# Substitutions in a minibinder for very short patch repair endonuclease

The target is very short patch repair endonuclease from Stenotrophomonas.

Target sequence: MIDRLTEAQRSLNMRRIRGIDTLPELILRRALHSLGLRYAVNKRDLPGSPDIALSRFKTVVFVHGCFWHGHACYRAKIPSTRTEFWTNKIQANQARDARVEHALRELHWRIIVVWECSLQGRTKLGAQNVANACFEFVNRNYPDRLEIAGQQSP

Starting binder: MSEEEKEEYIKEMREFIELLLERVKELQEKAKKVKVPKETIEDLKKMEEELKEFEKYLNEEYAYILNDILKELDKILEEILEIFKKLKQ

All structures and binding effects described here come from computational prediction, not laboratory experiments.

## Leu19Phe/Tyr62Phe/Tyr64Met

The binder's Leu19, in helix 1, rests on target Leu5. Its loop residue Tyr62 touches target Pro79 and hydrogen-bonds to Thr81, while its Tyr64, in helix 3, grazes target residues 77–79. What would you anticipate for this mutant?

Result: A predicted decline, with no reliable placement on the target. Losing Tyr62's hydroxyl may contribute, but the substitutions cannot be separated.

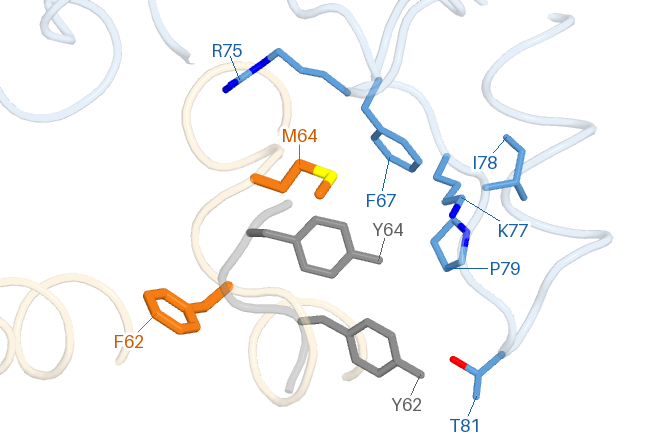
Tyr64Met and Tyr62Phe near target Lys77, Pro79 and Thr81, with old side chains gray, new ones orange and target residues blue. The close-ups each come from a single predicted structure, whose polar contacts are dashed; the text follows the consensus of the predictions, so the two can differ.

## Tyr57Ser

In helix 2, binder Tyr57 lies against target Arg82 and Trp86, hydrogen-bonding to Trp86 and the Thr81 backbone. Would serine here cost the binder grip?

Result: Yes, its predicted grip loosens, and its position becomes uncertain. In this sequence, the ring's packing seems hard to spare.

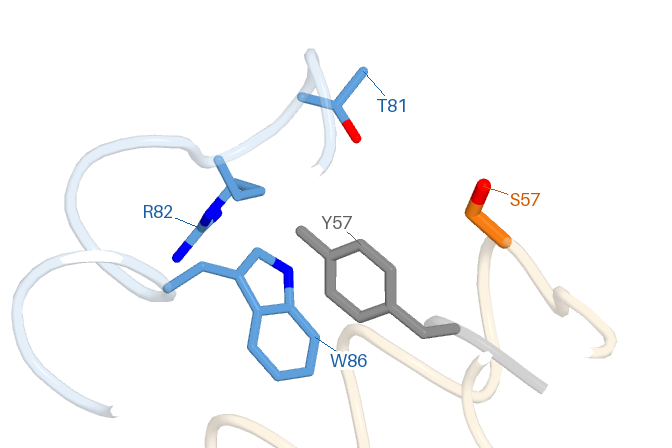
Tyr57Ser, overlaid on the earlier pose, beside target Thr81, Arg82 and Trp86.

## Glu53Asp/Asn67Glu

Binder Glu53 pairs with target Arg82 and touches Phe85. Binder Asn67, in helix 3, meets target Arg16 and hydrogen-bonds to Asp21's backbone. Is this mutant a better or worse binder?

Result: A worse one, as modelled, with no dependable pose. The shorter aspartate may struggle to reach target Arg82, or the glutamate may repel target Asp21.

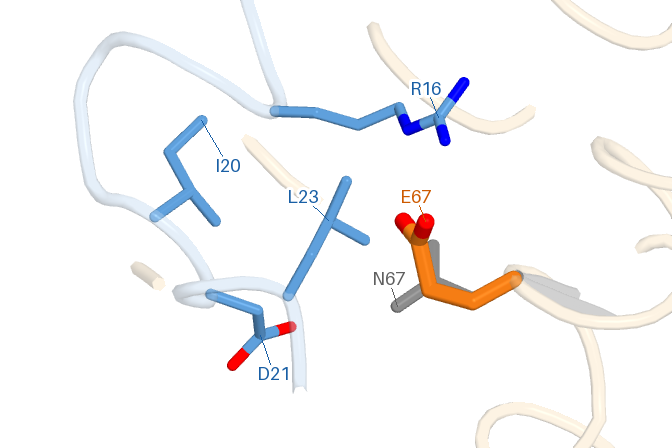
Asn67Glu near target Arg16, Ile20 and Asp21.

## Asp68Ile

Binder Asp68, in helix 3, leans on target Trp68. Is there any binding benefit from isoleucine?

Result: None; it is a predicted liability, and the complex is poorly defined. A hydrophobic group might seem suited to tryptophan, and the contacts leave the decline unexplained.

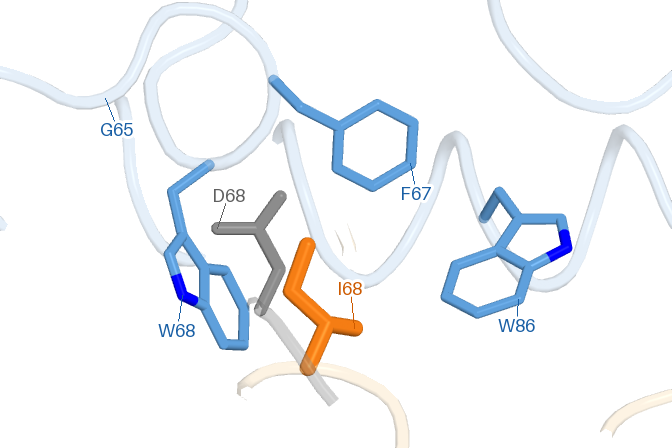
Asp68Ile near target Phe67, Trp68 and Trp86.

## Glu50Leu/Glu72Arg

Binder Glu50 and Glu72 both form salt bridges with target Lys89, and Glu72 also touches target Trp68. Is this mutant harmful or helpful?

Result: Harmful, by prediction, with no trustworthy pose. It removes both acids and puts a positive charge near the lysine, which probably matters.

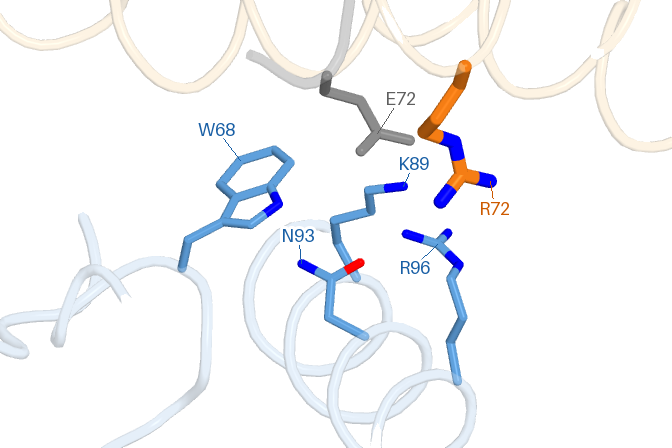
Glu72Arg, overlaid on the earlier pose, near target Trp68, Lys89 and Arg96.

## Glu5Lys/Leu70Val

Binder Glu5 makes no lasting contact, while binder Leu70 sits against target Leu12 and Arg16. Will this mutant hold the target less tightly?

Result: No, more tightly in the prediction, and it replaces the start as the best design so far. Lys5 stays free, and Val70 keeps only target Leu12. Binder Tyr9 now reaches target Arg16, perhaps using room left by the smaller valine, though either substitution could be responsible.

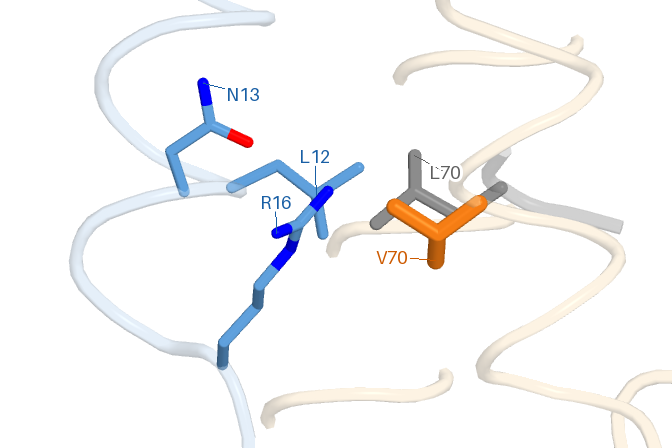
Leu70Val beside target Leu12, Asn13 and Arg16.

## Arg23Glu/Tyr57Gln/Asn67Met

Binder Arg23 touches target Met1 and Leu5. Binder Tyr57 hydrogen-bonds to target Thr81 and Trp86, and binder Asn67 now brushes target Leu23. What outcome would you expect?

Result: A large predicted decline, with no credible pose. Charge reversal, ring loss and a longer residue 67 are all possible causes.

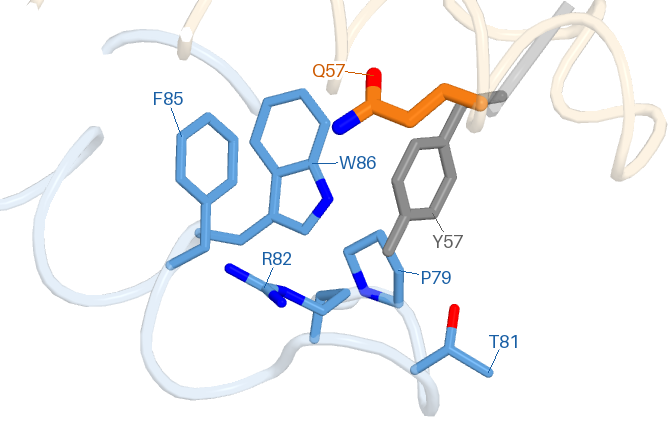
Tyr57Gln, overlaid on the earlier pose, near target Pro79, Thr81 and Trp86.

## Asn67Ala

Binder Asn67 only skims target Leu23. Would alanine loosen the binder's hold?

Result: Yes, the computed hold weakens. Ala67 has no stable partner, binder Val70 leaves target Leu12, and binder Lys71 loses its salt bridge to target Glu25. A polar residue here may help seat helix 3.

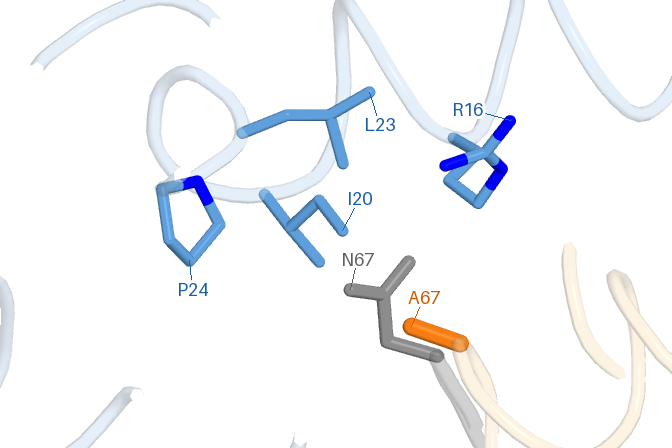
Asn67Ala near target Arg16, Ile20 and Leu23.

## Tyr9Ile/Phe16Tyr/Tyr57Ser

In helix 1, binder Tyr9 covers target Leu12, Arg15 and Arg16, and binder Phe16 covers target Ala8, Gln9 and Leu12. Binder Tyr57 still engages target Pro79, Thr81 and Trp86. Does this make a better or worse binder?

Result: A better one, by prediction, and now the best design so far. Ile9 loses contact, Tyr16 retains target Gln9, and Ser57 scarcely reaches target Trp86. Binder Tyr62 moves onto that tryptophan, and binder Lys56 onto target Arg82. Tyr57Ser was unfavorable alone, so its cost apparently depends on the surrounding sequence or is outweighed here.

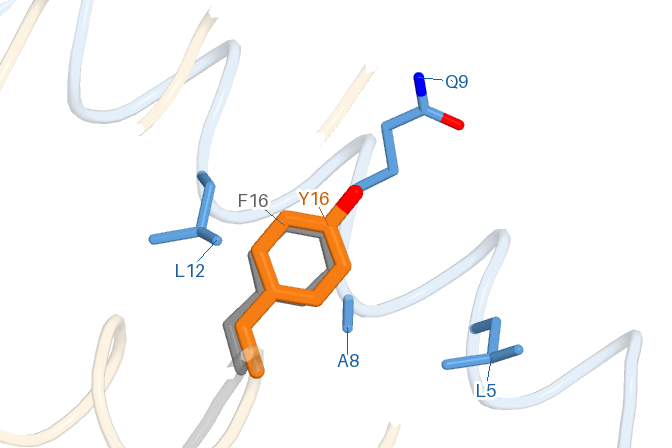
Phe16Tyr beside target Leu5, Ala8, Gln9 and Leu12.

## Glu50Leu/Glu78Lys

Binder Glu50 pairs with target Lys89, and binder Glu78 with target Arg44. Does this mutant offer any benefit?

Result: No, predicted binding suffers. The pose shifts, with Leu50 nestling among target Trp68, Phe85, Trp86 and Lys89, and Lys78 left unpartnered. The added packing seemingly cannot repay the lost salt bridges.

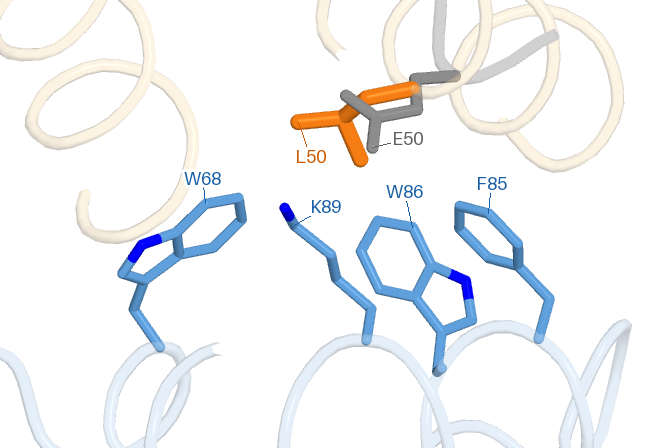
Glu50Leu among target Trp68, Phe85, Trp86 and Lys89.

## Asn67Ser/Glu79Lys

Binder Asn67 now hydrogen-bonds to target Arg16 and touches Asp21; binder Glu79 has no regular partner. Do these substitutions harm or help?

Result: They help in the model, and this becomes the best design so far. Ser67 touches target Ile17 and hydrogen-bonds to Asp21, while Lys79 stays free. Helix 1 gains packing, although binder Tyr62 loses its hydrogen bond to target Thr81. A small hydroxyl plausibly suits the aspartate, but Lys79 may also contribute.

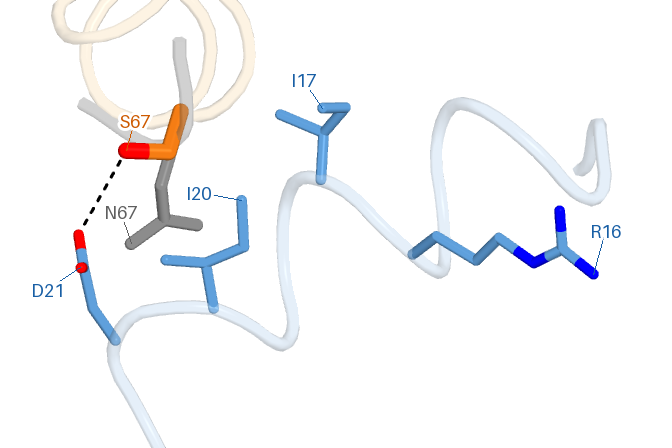
Asn67Ser beside target Arg16, Ile17 and Asp21.

## Phe84Glu

Binder Phe84, late in helix 3, no longer contacts the target consistently. Will glutamate make binding less tight?

Result: No, predicted binding tightens, giving the best design so far. Glu84 also stays clear of the target, so contacts do not explain the gain.

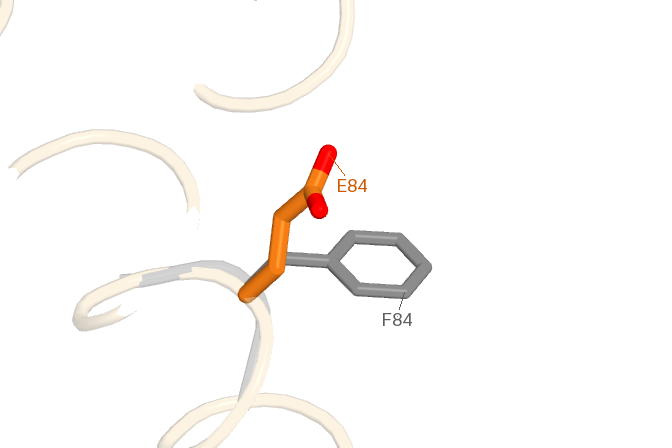
Phe84Glu, with no target residue close enough to draw.

## Tyr16Arg/Tyr62Leu/Tyr64His

Binder Tyr16 rests on target Leu5, Ala8 and Gln9. Binder Tyr62 lines target Pro79 and Thr81 and hydrogen-bonds to Ser80. Binder Tyr64 touches target Phe67 and bonds to Lys77's backbone. What do you anticipate?

Result: A steep predicted decline, with no convincing placement. Replacing these tyrosines together probably disrupts both packing and hydrogen bonding.

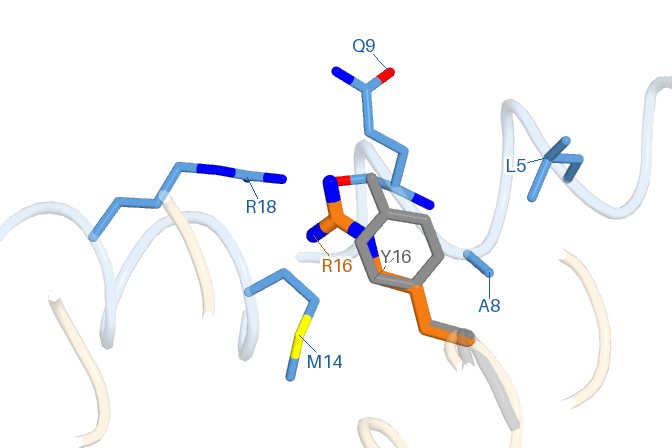
Tyr16Arg, overlaid on the earlier pose, near target Leu5, Gln9 and Arg18.

## Glu60Pro/Tyr62His

In the binder's loop, Glu60 has no steady partner, while Tyr62 runs along target Pro79, Ser80 and Thr81. Would this mutant lose grip?

Result: No, its modelled grip tightens, making it the best design so far. His62 keeps the hydrogen bonds to target Ser80 and adds packing there, although binder Glu72 loses its salt bridge to target Lys89. Histidine offers a compact polar ring, and Pro60, still out of contact, may stiffen the loop.

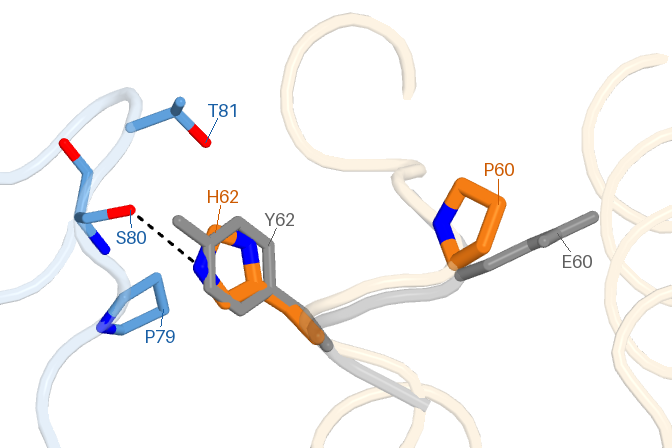
Tyr62His and Glu60Pro near target Pro79, Ser80 and Thr81.

## Ser67Leu/Asp68Val/Leu77Pro

Binder Ser67 hydrogen-bonds to target Asp21. Binder Asp68 lies near that same acid and touches target Trp68, and binder Leu77 meets target Leu5 and Gln9. Is this a better or worse binder?

Result: A much worse one, as computed. Leu67 and Val68 broaden their packing, but the hydrogen bond to target Asp21 disappears, and Pro77 hardly reaches target Gln9. Proline probably also distorts helix 3.

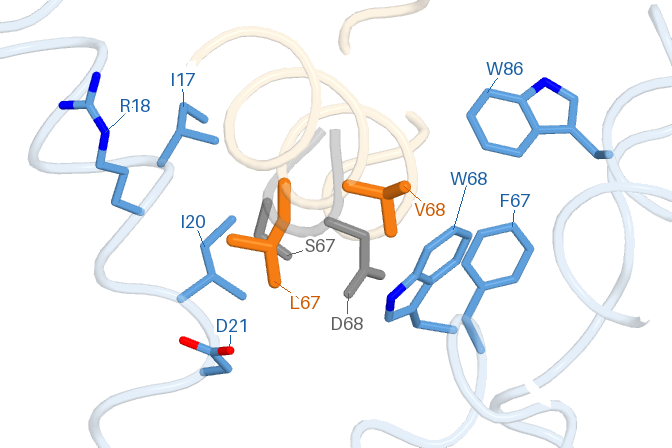
Ser67Leu and Asp68Val near target Ile17, Asp21, Trp68 and Trp86.

## What the predictions favor

The best design overall is the Glu60Pro/Tyr62His mutant, which also carries Glu5Lys/Leu70Val, Tyr9Ile/Phe16Tyr/Tyr57Ser, Asn67Ser/Glu79Lys and Phe84Glu. It is predicted to bind far better than the start, with a confidently modelled interface.

Final binder: MSEEKKEEIIKEMREYIELLLERVKELQEKAKKVKVPKETIEDLKKMEEELKEFEKSLNPEHAYILSDIVKELDKILEKILEIEKKLKQ

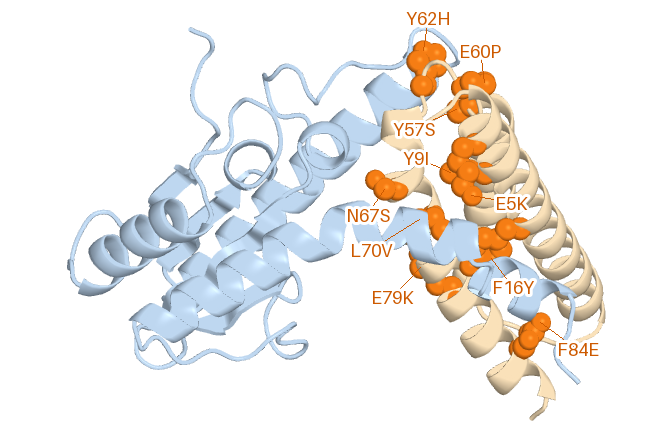
The final complex, with the target pale blue, the binder pale orange and side chains that differ from the start as orange spheres.

The predictions favor hydrophobic cover for target Leu5, from binder Tyr16, Leu19, Leu20 and Leu77, and for target Trp86, from binder Phe54, Ile65 and Ile69. They favor acids at binder positions 50 and 53, facing target Lys89 and Arg82. Hydrogen-bonding rings at binder 62 and 64 suit the target's 77–81 loop, and a small polar residue at binder 67 suits target Asp21.

They discourage branched hydrophobic residues at binder 68, proline within helix 3, and trading salt bridges for extra packing. Most substitutions come in groups, so these preferences remain inferences.